The binder covers a surface of YhbY, a ribosome assembly RNA-binding protein, where helices and loops flank a set of strands. The surface is rich in lysine and arginine, with exposed hydrophobic side chains among them.

Target: MSLSQAQKKAFRSIGHHLDPVVTVSENGLSEGVIAELNRALSDHELVKVKLALPERDDRTAMLEELVAASGGELVQKIGKVALLYRHNPKGNPKLSNIKRFEEHHGRR

Starting binder, a 90-residue minibinder: SRRFYRRLLRRRLRNRQFRKIVRRVLRILRRMAREGPVTTDDLQSEVVDDDEFNDLVYDYHEDNDDDHFDKLVYFVVEEIVERYEEAVNQ

The predicted pose of the binder on its target:
């Protein structure tokens, strides 16, 4: 299920505080980078990645590959950083960047 | 950290490409403000989806390596909304 506009807005508000968990460089999208991204998405659901590539066409192509490989959804992209989301209903809520925020607001 | 980003913003405003980015954010705010009050999060969400903003940001990063850029953009959005709110409430 795609994110609603309200969900994207809320996730962007949370996401600007995050530091990148993964940096993708000119070395490309290695199996190790994919594994770390999948781990981060499973644990935190909302993650920031850095695209350390000098050419913008390369950054655009890499971001498309990241989305495809992770099964995540692009929430935001600003320059060389992107915010990705992947729901994990079986995850630990205390690790989730989404559910930790919701815990303080009491929503169901 | 507000002091850090305020000092950083002053330095970045010397860059013509960065000034174009700020002017685009202001134009987006003015457009949205015609339809009602605008929050920081509303403006941020509209800005990051804006095609012209994204083109200007791509152009900026061809010549500049700015590790603070995404957080600095959020700071700019906050400052612009705050200034707008002050002007409207006078």
């Amino acid at each position: 299920m795609s994110l609603s506009q309200a969900q994207k807005k809320a996730f962007r508000s949370i996401g600007h505080h995050l530091d990148p968990v993964v940096t993708v460089s000119e070395n490309g999208l290695s199996e190790g980078v994919i594994a770390e991204l999948n781990r981060a998405l499973s644990d935190h659901e909302l993650v920031k990645v850095k695209l350390a590539l000098p050419e913008r066409d390369d950054r655009t192509a890499m971001l498309e590959e990241l989305v495809a490989a992770s099964g995540g959804e692009l929430v935001q992209k600003i320059g060389k950083v992107a915010l990705l989301y992947r729901h994990n209903p079986k995850g630990n809520p205390k690790l989730s960047n989404i559910k930790r925020f919701e815990e303080h607001h009491g929503r169901r | 950290s507000r002091r850090f980003y305020r000092r950083l913003l002053r330095r970045r405003l010397r860059n013509r490409q960065f000034r174009k980015i700020v002017r685009r954010v202001l134009r987006i705010l003015r457009r949205m403000a015609r339809e009602g009050p605008v929050t920081t999060d509303d403006l941020q969400s509209e800005v990051v989806d804006d095609d012209e903003f994204n083109d200007l940001v791509y152009d900026y990063h061809e010549d500049n390596d700015d590790d603070h850029f995404d957080k600095l953009v959020y700071f700019v959005v906050e400052e612009i909304v705050e200034r707008y709110e002050e002007a409207v409430n006078q």

The binder meets this surface with helices 3, 4 and 5 and a loop. All structures and outcomes here come from computation, and nothing has been measured. Each design mutates the working design, the best so far, and is compared with it.

## Design 1: Ser45

Glutamate in place of Ser45, in helix 3, is predicted to disfavor binding. The serine makes a backbone hydrogen bond with the target's Arg12, whereas the mutant cannot be placed reliably. A longer side chain may fit poorly here, despite its complementary charge.

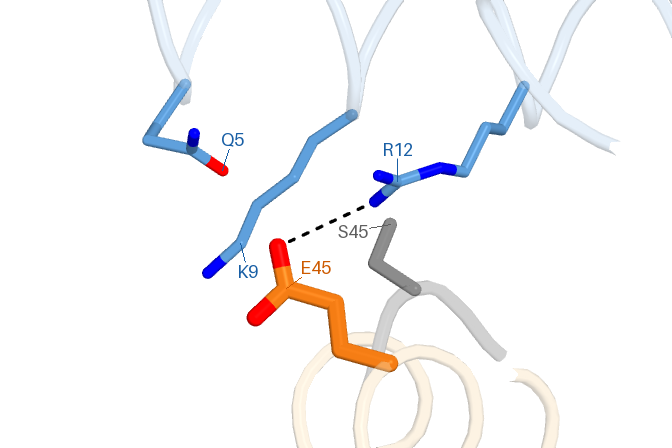
Glutamate in place of Ser45 near the target's Gln5, Lys9 and Arg12, with the old side chain gray, the new one orange and target residues blue. Dashes in these pictures mark polar contacts in a single prediction; the text goes by what most predictions agree on, which may be fewer bonds.

## Design 2: Asn54

With aspartate in place of Asn54, in helix 4, the binder is predicted to outperform the working design. The asparagine only grazes the target's Lys77, while aspartate forms a salt bridge with the target's Arg56. Adding charge without bulk probably suits this basic patch, and the mutation is carried forward.

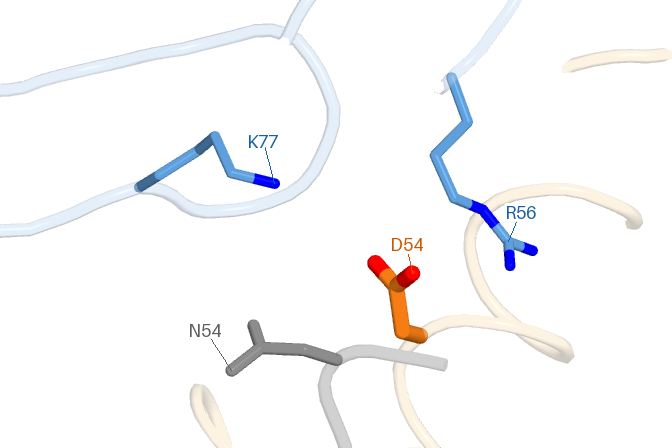
Aspartate in place of Asn54, with the target's Arg56 and Lys77.

## Design 3: Ser45

Glutamate in place of Ser45, now alongside Asp54, produces looser predicted binding. It exchanges serine's hydrogen bond to the target's Arg12 for a salt bridge, and the binder's Asp41 gains one with the target's Lys9. These apparently favorable contacts do not explain the loss.

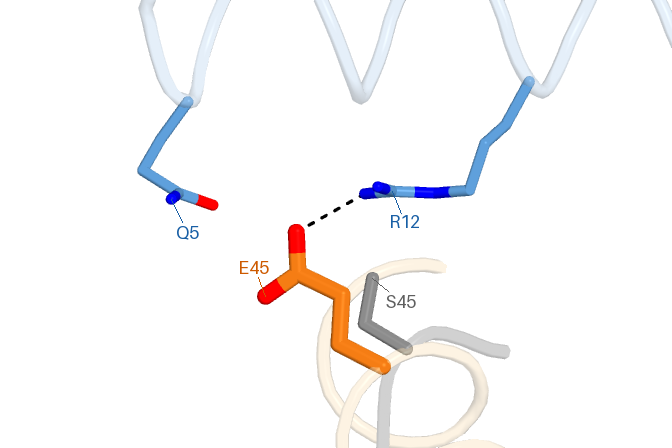
Glutamate in place of Ser45, with the target's Gln5 and Arg12.

## Design 4: Val48

With asparagine in place of Val48, in helix 3, the binder is expected to bind less strongly. Valine rests against the target's Ile78, and the mutant has no dependable docked position. A polar amide is probably a poor partner for that hydrocarbon side chain.

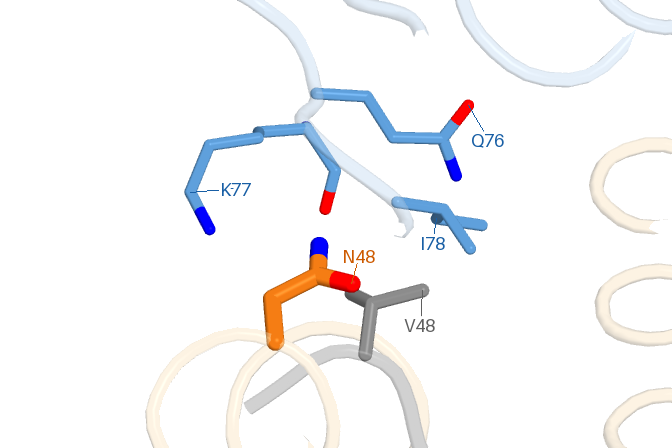
Asparagine in place of Val48, with the target's Gln76, Lys77 and Ile78.

## Design 5: Asp54

The computed outcome of tryptophan in place of Asp54 is strongly negative for binding. The acid that pairs with the target's Arg56 is gone, and no convincing complex emerges. Lost charge and added bulk may both contribute.

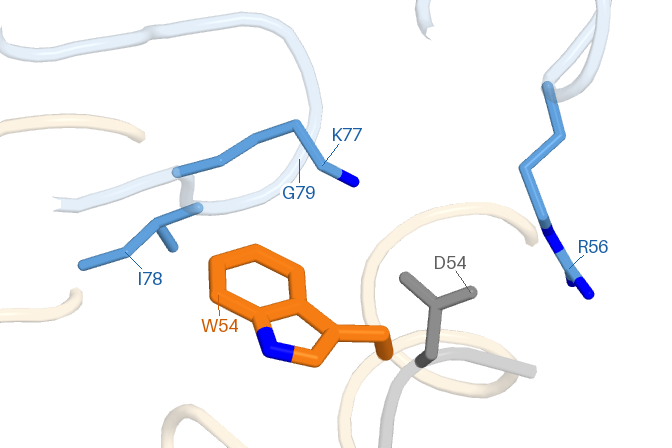
Tryptophan in place of Asp54, laid onto the earlier design's pose beside the target's Arg56, Lys77 and Ile78.

## Design 6: Asp41

Threonine in place of Asp41, in helix 3, destabilizes the modelled complex. Both residues lie against the target's Lys9. Elsewhere, the binder's Asp54 gains a backbone hydrogen bond with the target's Arg56, and its Lys71 loses contact with the target's His17. These shifts offer no clear cause.

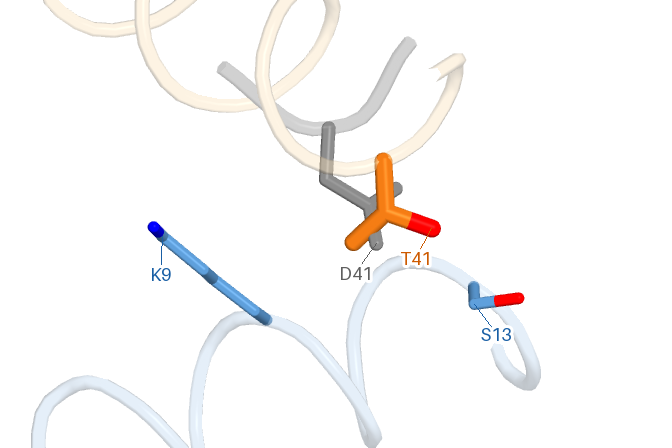
Threonine in place of Asp41, with the target's Lys9 and Ser13.

## Design 7: Tyr74

Asparagine in place of Tyr74, in helix 5, is predicted to disfavor binding. The tyrosine ring leans on the target's His16, and without it the binder's placement is uncertain. A short amide probably cannot supply the same broad contact.

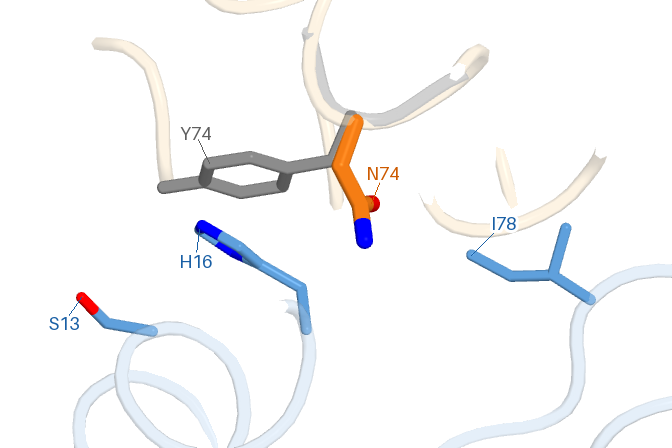
Asparagine in place of Tyr74, with the target's Ser13, His16 and Ile78.

## Design 8: Asp41, Gln44 and Leu56

With leucine in place of Asp41, histidine in place of Gln44 and aspartate in place of Leu56, the working design remains by far the better predicted binder. Originally, Asp41 touches the target's Lys9, and Gln44 in the same helix brushes the target's Gln76 and Ile78. The binder's Leu56, in helix 4, makes no lasting target contact. The mutant cannot be positioned reliably, and no single mutation can be blamed.

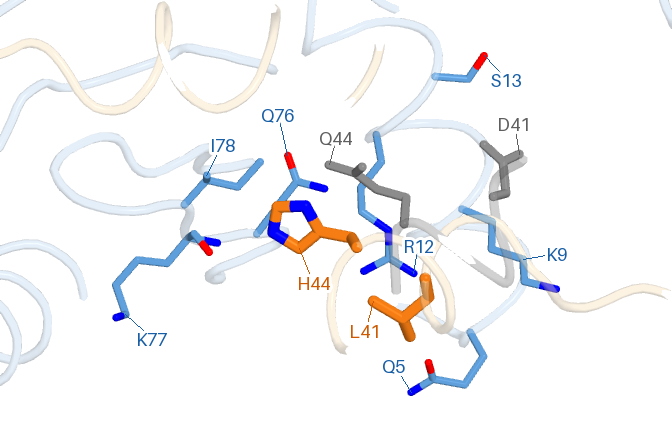
Leucine in place of Asp41 and histidine in place of Gln44, laid onto the earlier design's pose near the target's Lys9, Gln76 and Ile78.

## Design 9: Val48

Lysine in place of Val48 produces much looser predicted binding. Valine's contact with the target's Ile78 gives way to an unresolved complex. Like asparagine, lysine puts a polar group at a hydrophobic contact, and its charge may also be repelled by the target's nearby Arg12 and Lys77.

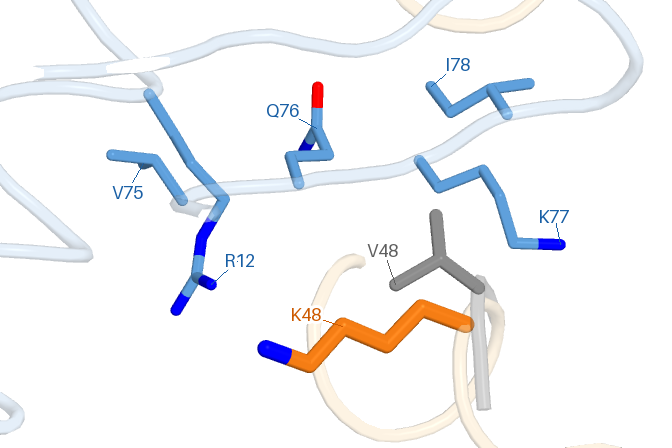
Lysine in place of Val48, laid onto the earlier design's pose near the target's Arg12, Lys77 and Ile78.

## Design 10: Tyr58

With glutamate in place of Tyr58, in helix 4, the binder is expected to bind far more strongly. Glutamate keeps tyrosine's contact with the target's Arg56 and adds salt bridges to its Arg59 and Lys77, while the binder's Asp41 gains a hydrogen bond to the target's Ser13. An acid evidently suits this cluster of positive charges better than a neutral ring. This becomes the working design.

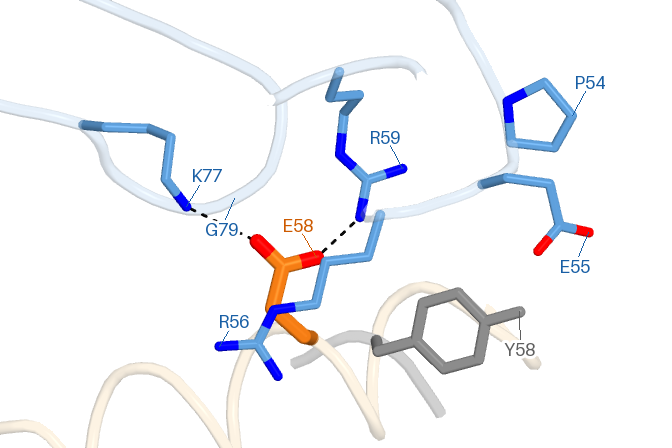
Glutamate in place of Tyr58, with the target's Arg56, Arg59 and Lys77.

## Design 11: Asp65

The computed outcome of glutamate in place of Asp65, in the loop, is essentially flat. Aspartate scarcely reaches the target's Lys80, and the longer glutamate forms a salt bridge with it. Exposure to water may make that pairing worth little. The mutation is not kept.

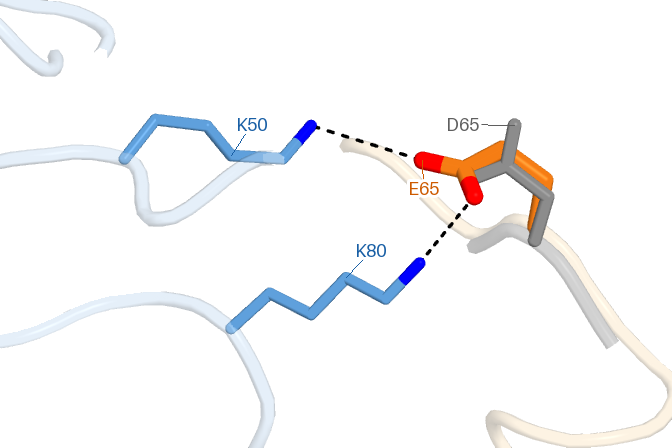
Glutamate in place of Asp65, with the target's Lys50 and Lys80.

## Design 12: Lys71

Threonine in place of Lys71, in helix 5, greatly destabilizes the modelled complex. The salt bridge to the target's Asp19 is replaced by contact with its His16, including a backbone hydrogen bond. The binder's Gln44 and Tyr74 gain hydrogen bonds, but its Asp41, Val48 and Glu58 lose contacts with the target's Ser13, Arg12 and Lys77, respectively. The lysine's reach and charge may help hold the whole interface in register.

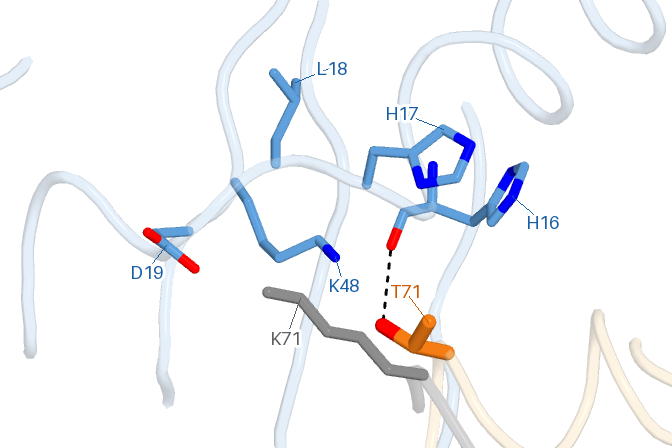
Threonine in place of Lys71, with the target's His16, His17 and Asp19.

## Design 13: Ala87

Leucine in place of Ala87, late in helix 5, has an essentially neutral influence on predicted binding. Neither side chain makes steady contact with the target, which probably accounts for the indifference. Alanine is retained.

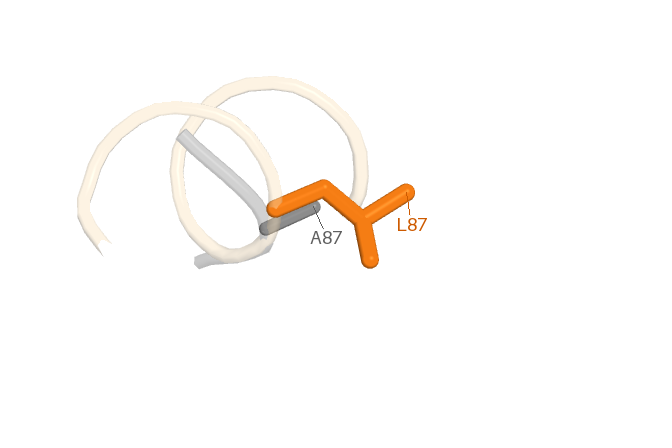
Leucine in place of Ala87, with no target residue close enough to be drawn.

## Design 14: Val48, Phe69 and Tyr74

With asparagine in place of Val48 and leucine in place of both Phe69 and Tyr74, the working design stays far ahead in predicted binding. Val48 lies against the target's Arg12, Gln76 and Ile78, while Phe69 and Tyr74 in helix 5 cover its Ile78 and His16, respectively. The mutant has no trustworthy placement. Asparagine at 48 is unfavorable alone, but the leucines' share is unknown.

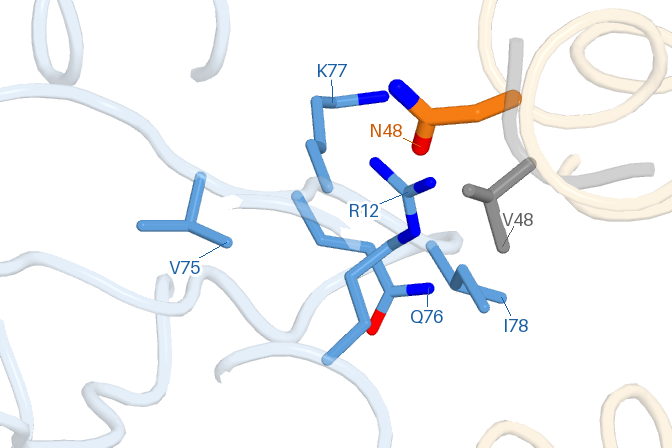
Asparagine in place of Val48, with the target's Arg12, Gln76 and Ile78.

## Design 15: Asp70

Asparagine in place of Asp70, in helix 5, produces looser predicted binding. It preserves contact with the target's Ile78 and Val81 but loses the salt bridge to its Lys48, and new contact between the binder's Val57 and the target's Ile78 does not compensate. Since the side chains are similar in shape, charge is the likely difference.

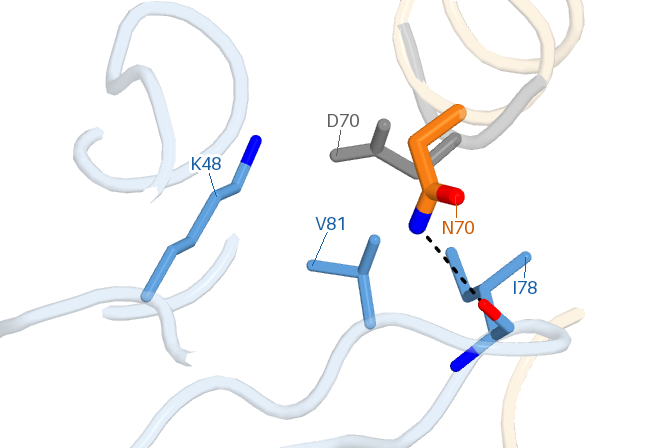
Asparagine in place of Asp70, with the target's Lys48, Ile78 and Val81.

## Design 16: Asp41, Asp51 and His61

With alanine in place of Asp41, proline in place of Asp51 and leucine in place of His61, the binder is expected to bind more strongly. Alanine still touches the target's Lys9 but gives up the hydrogen bond to its Ser13. In helix 4, position 51 stays clear of the target, and position 61 shifts from the target's Lys80 to its Gly79. The binder's Asp66 takes over from Asp67 in pairing with the target's Lys50, and also meets its Lys80. The mutations are carried forward together, and none can be credited alone.

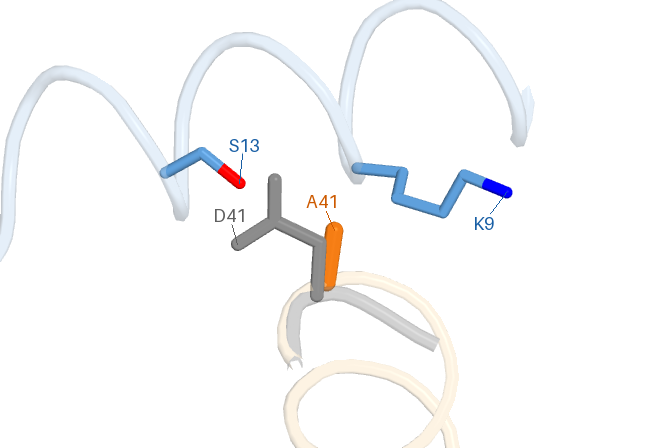
Alanine in place of Asp41, with the target's Lys9 and Ser13.

## Design 17: Asp70

The computed outcome of proline in place of Asp70 is negative for binding. Like asparagine, proline keeps contact with the target's Ile78 and Val81 but cannot pair with its Lys48, again implicating charge. It may also distort the helix. The binder's Asp66 leaves the target's Lys80 and returns the Lys50 pairing to Asp67, while its Val48 loses the target's Gln76.

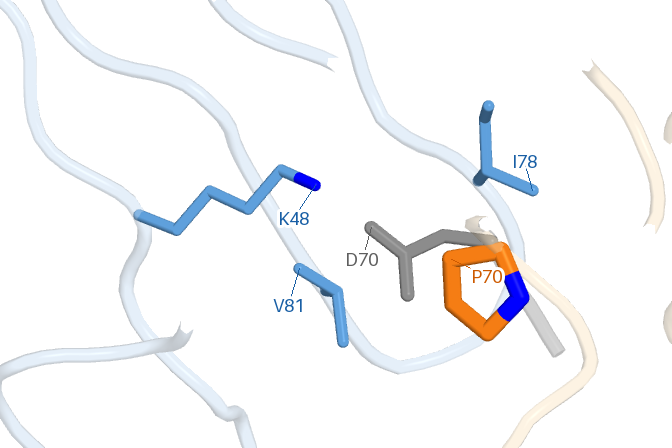
Proline in place of Asp70, with the target's Lys48, Ile78 and Val81.

## Design 18: Glu58, Asp70 and Lys71

Arginine in place of Glu58, with glutamine in place of both Asp70 and Lys71, severely destabilizes the modelled complex, and no reliable arrangement is found. Glu58 had paired with the target's Arg59 and Lys77, Asp70 with its Lys48, and Lys71 with its Asp19. Removing these charges and bringing arginine to a basic patch plausibly explains the loss, though the individual effects cannot be separated.

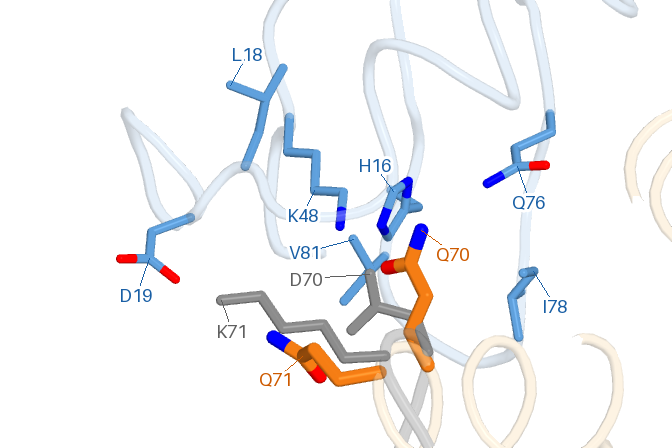
Glutamine in place of Asp70 and Lys71, laid onto the earlier design's pose near the target's Asp19, Lys48 and Ile78.

## The final design and the target's preferences

The best design overall is design 16: SRRFYRRLLRRRLRNRQFRKIVRRVLRILRRMAREGPVTTADLQSEVVDDPEFDDLVEDYLEDNDDDHFDKLVYFVVEEIVERYEEAVNQ

It carries Ala41, Pro51, Asp54, Glu58 and Leu61. Its interface is modelled with confidence, and its predicted binding is far better than that of the starting binder.

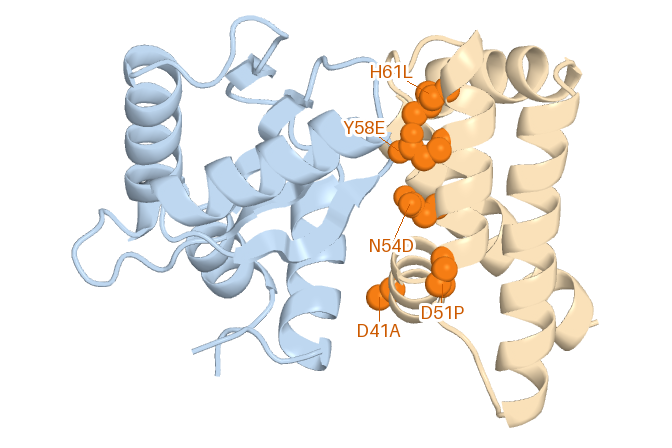
The whole final complex, with the target pale blue, the binder pale orange and side chains that differ from the start as orange spheres.

The predictions favor acids at binder positions 54 and 58, facing the target's Arg56, Arg59 and Lys77, and aspartate at 70, facing its Lys48. The binder's Asp42, Asp49, Asp55 and Asp66 also form salt bridges, though none is tested by mutation. At 71, lysine is favored, opposite the target's Asp19.

Among these charges, the predictions favor a hydrophobic valine at 48, which joins the binder's Phe69 and Val73 around the target's Ile78, and tyrosine at 74 against the target's His16. They argue against polar or basic residues at 48, tryptophan at 54, and loss of charge at 70 or 71. Not every extra salt bridge helps: glutamate brings no predicted gain at 65, and at 45 the small serine is preferred.